# Side-chain replacements in a nanobody against a MIP18 family-like protein

The target is a MIP18 family-like domain-containing protein from a Chloroflexota bacterium, and the sequence used may represent a single domain. Its site spans helical surface, a short strand and neighboring loops, mixing nonpolar side chains with aspartates.

Target sequence: MTIDQNLGKVDEVMTALYDIFDPEIGMSIVDLDLIKNVEIGADGAPTEIKMVLTTPFCPWAGDLIQSVKQKTEDVVGPPVKVTLLADRWEPPPGLF

Starting nanobody (VHH): QVQLQESGGGLVQAGGSLRLSCAASGSSGQAARNGWYRQAPGKQRELVAAIYGTDWAAYANSVKGRFTISRDNAANTVYLQMNSLKPEDTAVYYCNVSGKGQAFYQGYYWGQGTQVTVSS

Modelled complex:
């Protein structure tokens, strides 16, 4: 039996990130759709998390990025890179 | 109380294409994650594709570039487009839904499966 370890690791990372909450909205960053991609690292490349913020000048950005990085490292090990996308956050349908 | 029904399986020659559908019915259809798994005879069920949040997907290396997962939220239906099929893709394919707030690795609702058979 062969299980693709990268896809299973994406599930584990996303599950772990569920525990991180946006400090202003108070909802999980996963439910807010702030995580836009997870690419599990291989061959010396870091695991990369691509995300957006609810506002472009969030004073909590550094703390959120570090939390995402640390939770991801707990699952897959370093190195982990968190990349903020320039895209504007679009609230999920039905959020409000 | 979500019920899932897969369809679209069948017999196809290698190199061919199939599109699987997974229709959801029942209460709350807000899925946090939709996945397609497959199980070949004598093997463990394996995850081959998943769609997360509103717009991004990940794939097993064995199907990357050949399979595409997509979701139609208005129809409560998830699709798996399978191109360039190979005999090793032969399996029962199952869709799976994890609801909002559920752990993604624990898939909460499963369909009955649809057989895909790829002949050489």
């Amino acid at each position: 039996m062969t299980i693709d370890q990268n896809l299973g690791k994406v599930d584990e990372v996303m599950t772990a990130l569920y525990d991180i909450f946006d400090p202003e909205i108070g909802m999980s960053i996963v439910d807010l759709d702030l995580i836009k991609n997870v690419e599990i690292g291989a061959d010396g490349a870091p695991t990369e998390i691509k995300m957006v913020l609810t506002t472009p000048f969030c004073p909590w950005a550094g703390d959120l990025i570090q939390s995402v990085k640390q939770k991801t490292e707990d699952v897959v090990g370093p190195p982990v890179k968190v990349t903020l996308l320039a895209d504007r956050w679009e609230p999920p349908p039905g959020l409000f | 109380q979500v019920q899932l029904q897969e369809s679209g399986g069948g017999l196809v020659q290698a190199g061919g294409s199939l599109r699987l559908s997974c229709a959801a019915s029942g209460s709350s259809g807000q899925a946090a994650r939709n996945g397609w798994y497959r199980q070949a005879p004598g093997k463990q069920r394996e995850l081959v594709a998943a769609i997360y949040g509103t717009d991004w997907a990940a794939y097993a290396n064995s199907v990357k570039g050949r399979f595409t997962i997509s979701r139609d939220n208005a129809a409560n239906t998830v699709y798996l487009q399978m191109n360039s099929l190979k005999p090793e893709d032969t399996a029962v394919y199952y869709c799976n839904v994890s609801g909002k707030g559920q752990a993604f690795y624990q898939g909460y609702y499963w369909g009955q499966g649809t057989q895909v058979t790829v002949s050489s």

Residues are numbered sequentially along each chain, without an antibody numbering scheme. All structures and effects come from comparing predicted interfaces, and none is measured.

In the starting model, binder Arg33 in CDR1 forms a salt bridge with target Asp11. In CDR2, Tyr52 hydrogen-bonds to the same aspartate, Thr54 hydrogen-bonds to target Asp33, and Trp56 lies between the target's helix and strand. CDR3 meets target Met14, Thr15 and Tyr18, while the framework reaches target Asp4, Leu7 and Asp11.

## W56R + S98K

This pair is predicted to weaken binding relative to the starting design. Binder Trp56 covers target Val10, Met14 and Lys36 to Val38 and hydrogen-bonds to the Ile35 backbone, whereas arginine lies against target Phe21 in a shifted pose. In CDR3, Ser98 has no stable partner, and lysine reaches target Thr15 and Tyr18. Those gains apparently fail to offset the vacated patch and the lost contacts of binder Tyr52 with target Val10 and Thr54 with target Asp33.

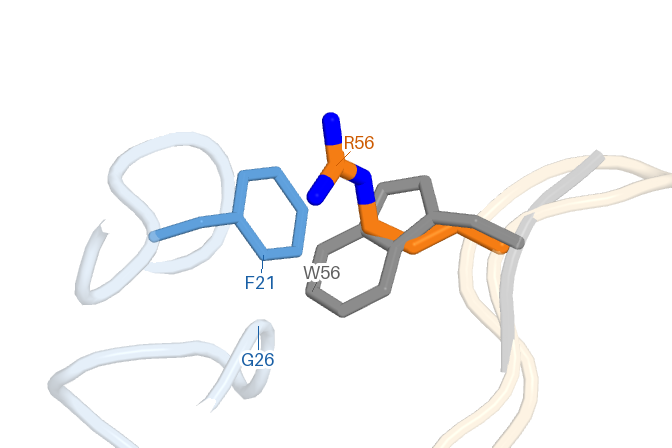
W56R near target Phe21 and Gly26, with the old binder laid onto the new pose, the old side chain gray, the new one orange and target residues blue. Here and below, any dashes link polar atoms that lie close in one sampled model; a bond that most other predictions lack is treated as absent in the text.

## T54N + W56R

The calculation strongly disfavors this variant and gives no reliable placement for it. Asparagine could in principle replace threonine's hydrogen bond to target Asp33. Arginine, however, brings a positive charge to a largely nonpolar patch beside target Lys36, a plausible mismatch.

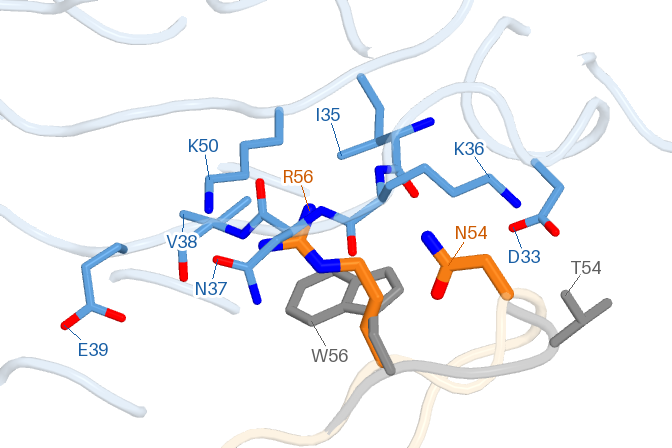
T54N + W56R laid onto the earlier pose, near target Asp33 and Ile35 to Glu39.

## A32L + G53S

Together these replacements are predicted to be very damaging. Binder Ala32 only grazes target Tyr18, and Gly53 only grazes target Asp33. With no dependable model of the complex, crowding by the larger side chains is just one possible explanation.

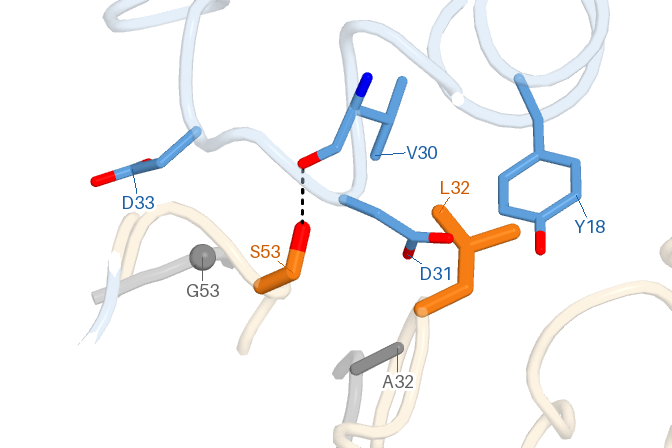
A32L + G53S near target Tyr18, Val30, Asp31 and Asp33.

## R33E + Y105R

This combination is predicted to be highly harmful, leaving the binding mode uncertain. Glutamate turns the binder's salt bridge with target Asp11 into a likely repulsion. The aromatic ring that binder Tyr105 rests against target Thr15 is removed at the same time.

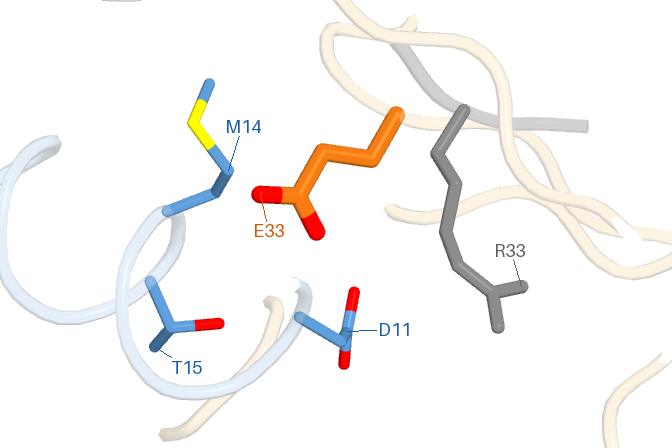
R33E near target Asp11, Met14 and Thr15.

## Q30K + A32L

Predicted binding weakens sharply with these CDR1 replacements, and no trustworthy pose emerges. The original glutamine and alanine only brush target Pro93 and Tyr18, respectively, so lost contacts explain little. A32L recurs from an earlier disfavored pair but is not tested alone.

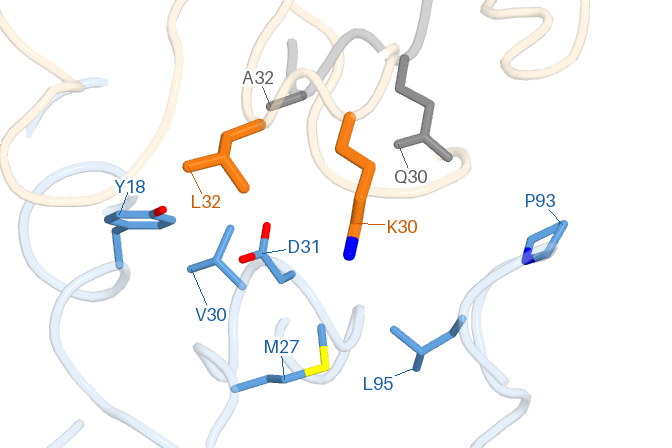
Q30K + A32L near target Tyr18, Val30, Asp31 and Pro93.

## W56R + A103G + F104G

The calculation heavily disfavors this variant, which it cannot place with confidence. Besides Trp56, the binder gives up the Phe104 ring that lies on target Met14 and Tyr18. Binder Ala103 has no lasting contact, but consecutive glycines may loosen CDR3.

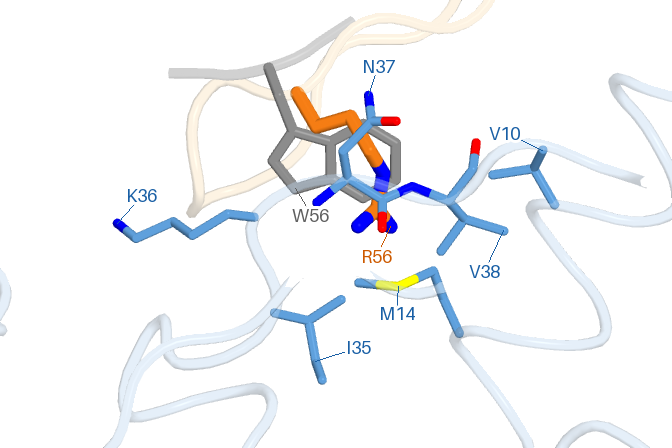
W56R laid onto the earlier pose, near target Val10, Met14 and Ile35 to Val38.

## R33K + T54L

These replacements are predicted to be harmful, although the complex keeps a defined pose. Lysine preserves the salt bridge to target Asp11. Leucine touches target Asp33 and Pro93 but cannot supply threonine's hydrogen bond, and binder Trp56 loses its bond to the target Ile35 backbone. The cost may therefore lie in the polar contacts of CDR2.

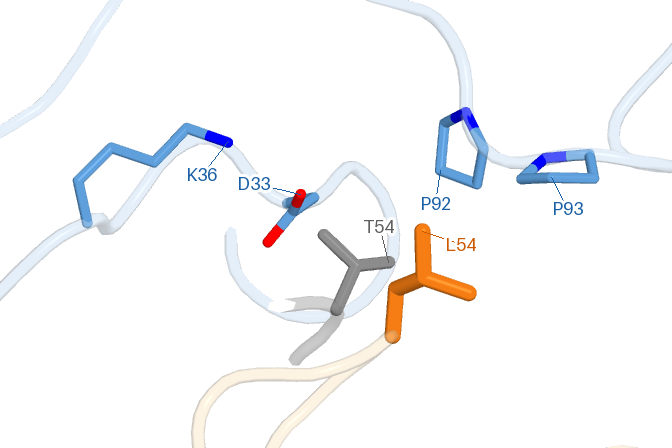
T54L near target Asp33, Lys36, Pro92 and Pro93.

## R33K + Y52L + D55Y

This set is predicted to weaken binding greatly, with no credible pose remaining. Leucine lacks the ring that binder Tyr52 sets against target Val10 and Met14, and the hydroxyl it offers Asp11. Binder Asp55 has no steady partner, so Y52L is the likelier cause, though the variant does not isolate it.

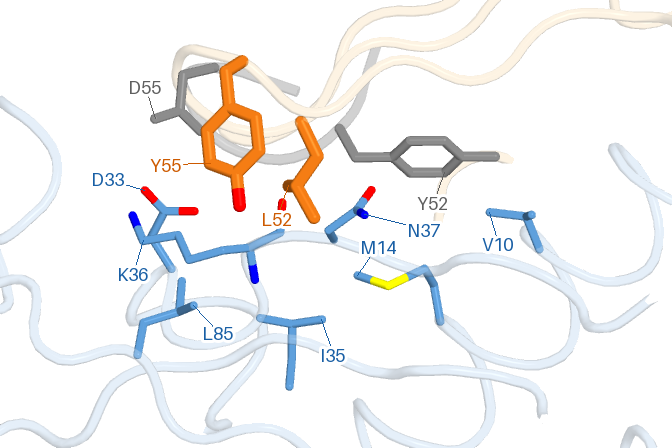
Y52L + D55Y near target Val10, Met14, Asp33 and Lys36.

## R33E + G53R

A strongly damaging effect is predicted for this pair, and the binder's position is unresolved. Glutamate again replaces the partner of target Asp11 with a like charge. Arginine might complement target Asp33, but it needs far more room than the glycine it replaces.

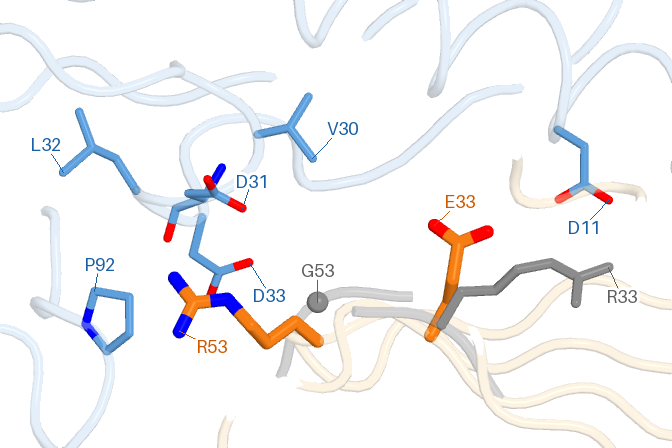
R33E + G53R laid onto the earlier pose, near target Asp11 and Val30 to Asp33.

## Y52F + D55G + F104G

This variant is strongly disfavored by the calculation and yields no reliable complex. Phenylalanine keeps the ring at binder position 52 but cannot hydrogen-bond to target Asp11. The glycines remove the Phe104 contact with target Met14 and Tyr18 and may make both loops more flexible, so the hydroxyl's share is unknown.

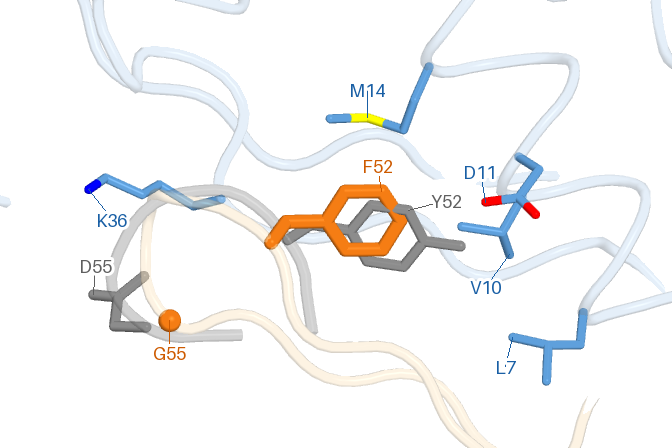
Y52F + D55G laid onto the earlier pose, near target Leu7, Val10, Asp11 and Met14.

## R33P + T54D

The pair is predicted to be very harmful, and its pose is uncertain. Proline removes the salt bridge to target Asp11 and constrains the CDR1 backbone. Aspartate puts a negative charge where threonine hydrogen-bonds to target Asp33, probably causing repulsion.

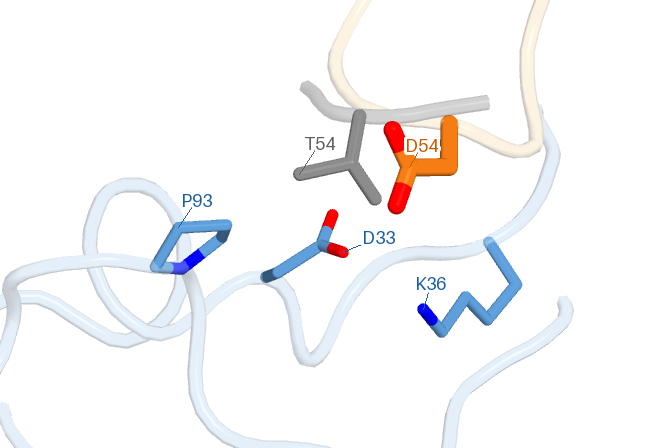
T54D laid onto the earlier pose, near target Asp33, Lys36 and Pro93.

## R33H + F104I

Binding is predicted to weaken with this variant. Histidine, shorter than arginine and mostly neutral, only skims target Asp11 and Thr15, and the salt bridge disappears. Isoleucine makes marginal contact with target Asp19 in place of phenylalanine's packing against Met14 and Tyr18. Binder Tyr52 also leaves target Val10, and nothing evident compensates.

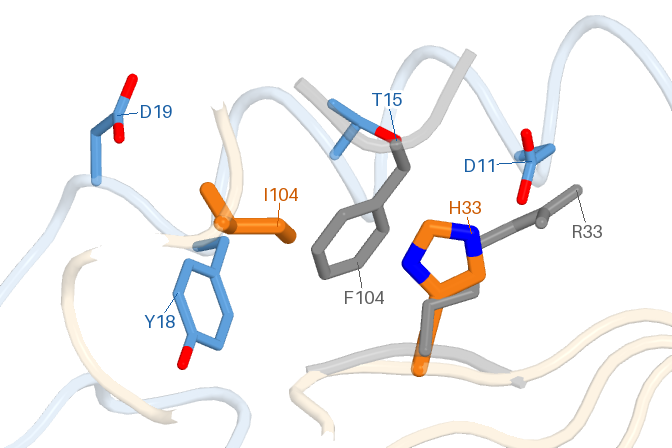
R33H + F104I near target Asp11, Thr15, Tyr18 and Asp19, with the old binder laid onto the new pose.

## A58R + Y59S + G101V

These replacements are predicted to be severely damaging, and no convincing pose is found. Binder Ala58 and Tyr59 lie lightly against target Leu7, where arginine may be too bulky. Binder Gly101 hydrogen-bonds through its backbone to target Tyr18, possibly in a conformation that valine disfavors. The starting design remains the best design so far.

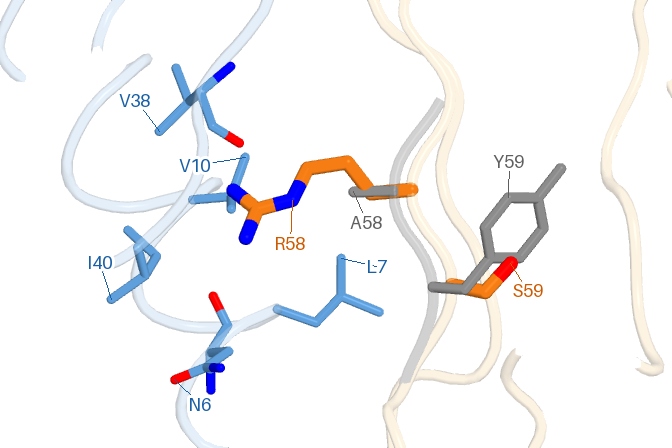
A58R + Y59S laid onto the earlier pose, near target Asn6, Leu7, Val10 and Val38.

## R33M + N34M + S98K

This variant is predicted to strengthen binding and becomes the best design so far, with all three replacements carried forward. Binder Met33 gives up arginine's salt bridge and settles against target Met14, Tyr18 and Val30. Lys98, replacing a serine with no stable contact, takes over the bridge to target Asp11. Binder position 34 has no steady partner before or after.

Binder Ala32 also gains contact with target Val30, and the Gly99 backbone hydrogen-bonds to target Tyr18. The benefit plausibly comes from dividing the work: CDR3 supplies the charge while CDR1 covers nonpolar surface. S98K also appears in the disfavored W56R + S98K variant, without this bridge, so its role seems to depend on context.

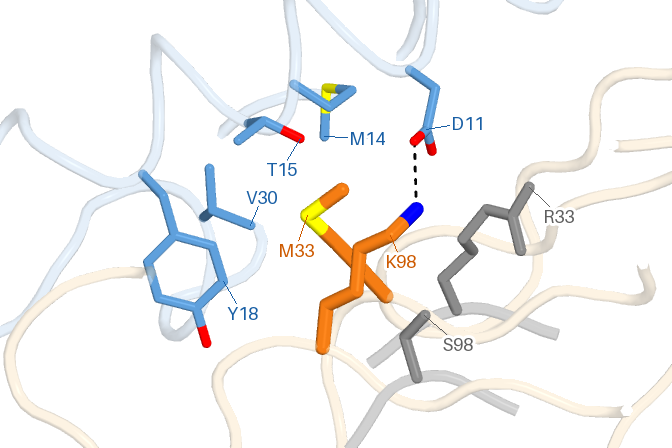
R33M + S98K near target Asp11, Met14, Thr15, Tyr18 and Val30.

## W56M + F104H

The calculation favors this pair over the best design so far, and both replacements are kept. Methionine retains tryptophan's contacts with target Met14 and Lys36 to Val38, though not Val10. Binder Phe104, which lies against target Phe21 in the preceding design, becomes a histidine with no persistent contact.

Binder Ala32 gains contact with target Asp31, and Tyr52 with the body of target Asp11. A flexible nonpolar side chain at binder position 56 may let the loops seat more closely, but the two replacements cannot be credited separately.

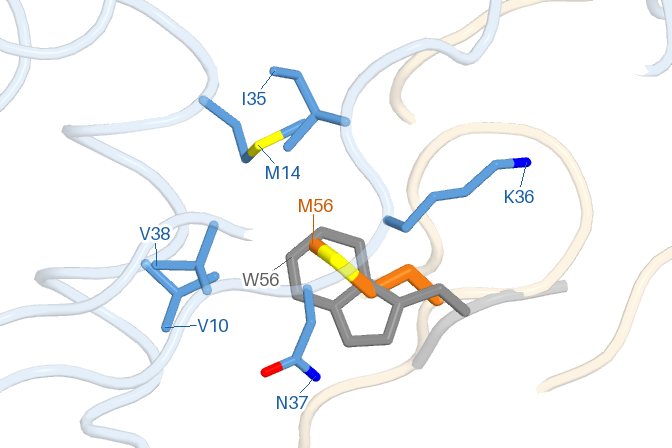
W56M near target Val10, Met14 and Ile35 to Val38.

## A32L + M56R

Against the new best design so far, this pair is predicted to be highly damaging, with no dependable pose. Binder Ala32 now fits against target Val30 and Asp31, where leucine may lack room. Arginine replaces methionine's nonpolar contact with a charge near target Lys36. Both match replacements in earlier disfavored variants.

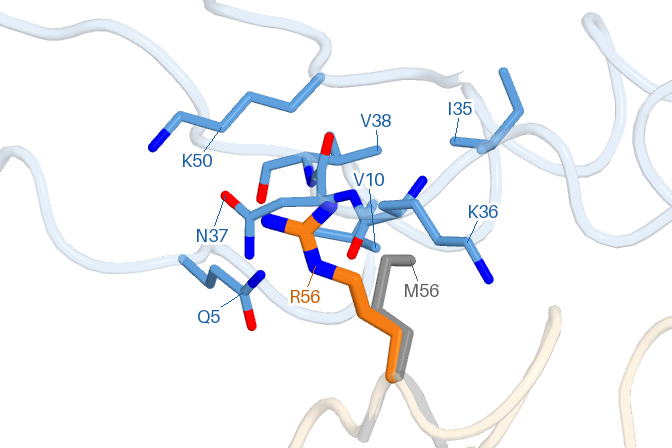
M56R laid onto the earlier pose, near target Val10 and Ile35 to Val38.

## G53S + K100R

Predicted binding falls steeply, and the binder cannot be placed reliably. Binder Gly53 makes only slight contact with target Asp33, as does Lys100 with target Tyr18 and Asp31. These contacts do not explain the loss. Because K100R conserves charge, a need for glycine in CDR2 is a reasonable but unproven inference.

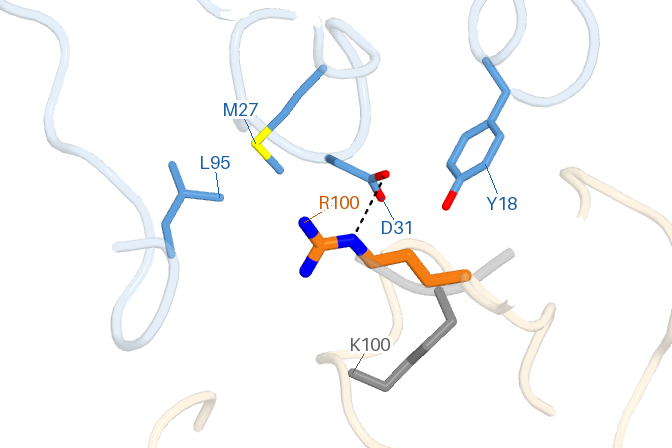
K100R near target Tyr18, Met27, Asp31 and Leu95.

## G53S + T54N

This variant is predicted to be very harmful, despite new polar contacts. Serine hydrogen-bonds to target Asp31. Asparagine keeps a hydrogen bond to target Asp33 and reaches Val30 and the Ile35 backbone, but lacks threonine's backbone bond to Asp33. Binder Lys100 gains a salt bridge with target Asp31, and binder Asn61 a backbone bond to target Asp4.

The pose shifts, however, separating binder Ala32 from target Val30 and Asp31, and Met33 from target Met14. The added surface bonds seem a poor exchange for that close packing.

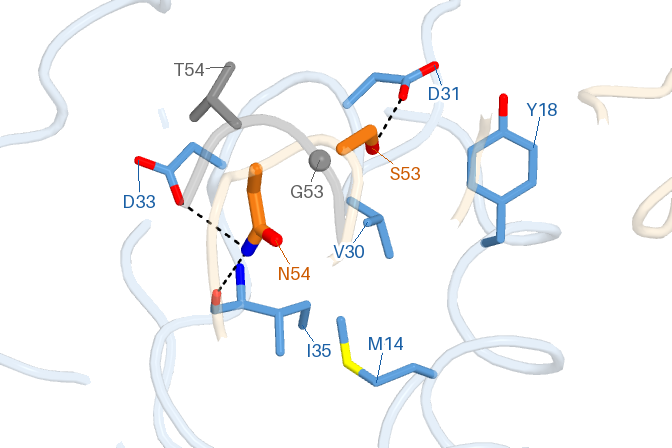
G53S + T54N near target Met14, Val30, Asp31, Asp33 and Ile35, with the old binder laid onto the new pose.

## The best design

The best design overall carries R33M + N34M + W56M + S98K + F104H. The calculation favors it by a large margin over the start, and its predicted interface is moderately confident.

Final sequence: QVQLQESGGGLVQAGGSLRLSCAASGSSGQAAMMGWYRQAPGKQRELVAAIYGTDMAAYANSVKGRFTISRDNAANTVYLQMNSLKPEDTAVYYCNVKGKGQAHYQGYYWGQGTQVTVSS

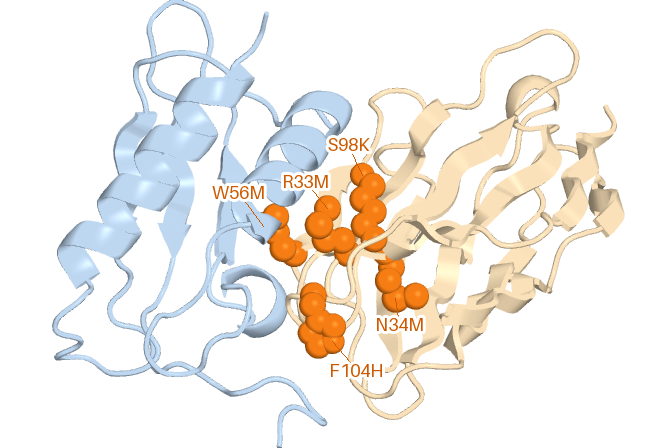
The final complex, with the target pale blue, the binder pale orange and side chains that differ from the start as orange spheres.

## What the target wants from a binder

The predictions favor nonpolar coverage around target Met14 together with partners for the nearby aspartates. Binder Met33 covers target Met14, Thr15, Tyr18 and Val30, while Met56 spans Met14 and the Lys36 to Val38 strand. Target Asp11 is best served by a positive charge, here binder Lys98, and by the hydroxyl of Tyr52, whose ring also meets target Val10 and Met14. Binder Thr54 supplies small, neutral hydrogen bonding to target Asp33. At the margins, framework Leu47 contacts target Leu7 and Asp11, and Asn73 contacts target Pro93.

The predictions disfavor variants with arginine at binder position 56, acidic residues facing target Asp11 or Asp33, or larger side chains at binder Ala32 and Gly53. They also disfavor a variant that gains hydrogen bonds while displacing CDR1. Every variant combines replacements, so these preferences for individual positions remain inferences.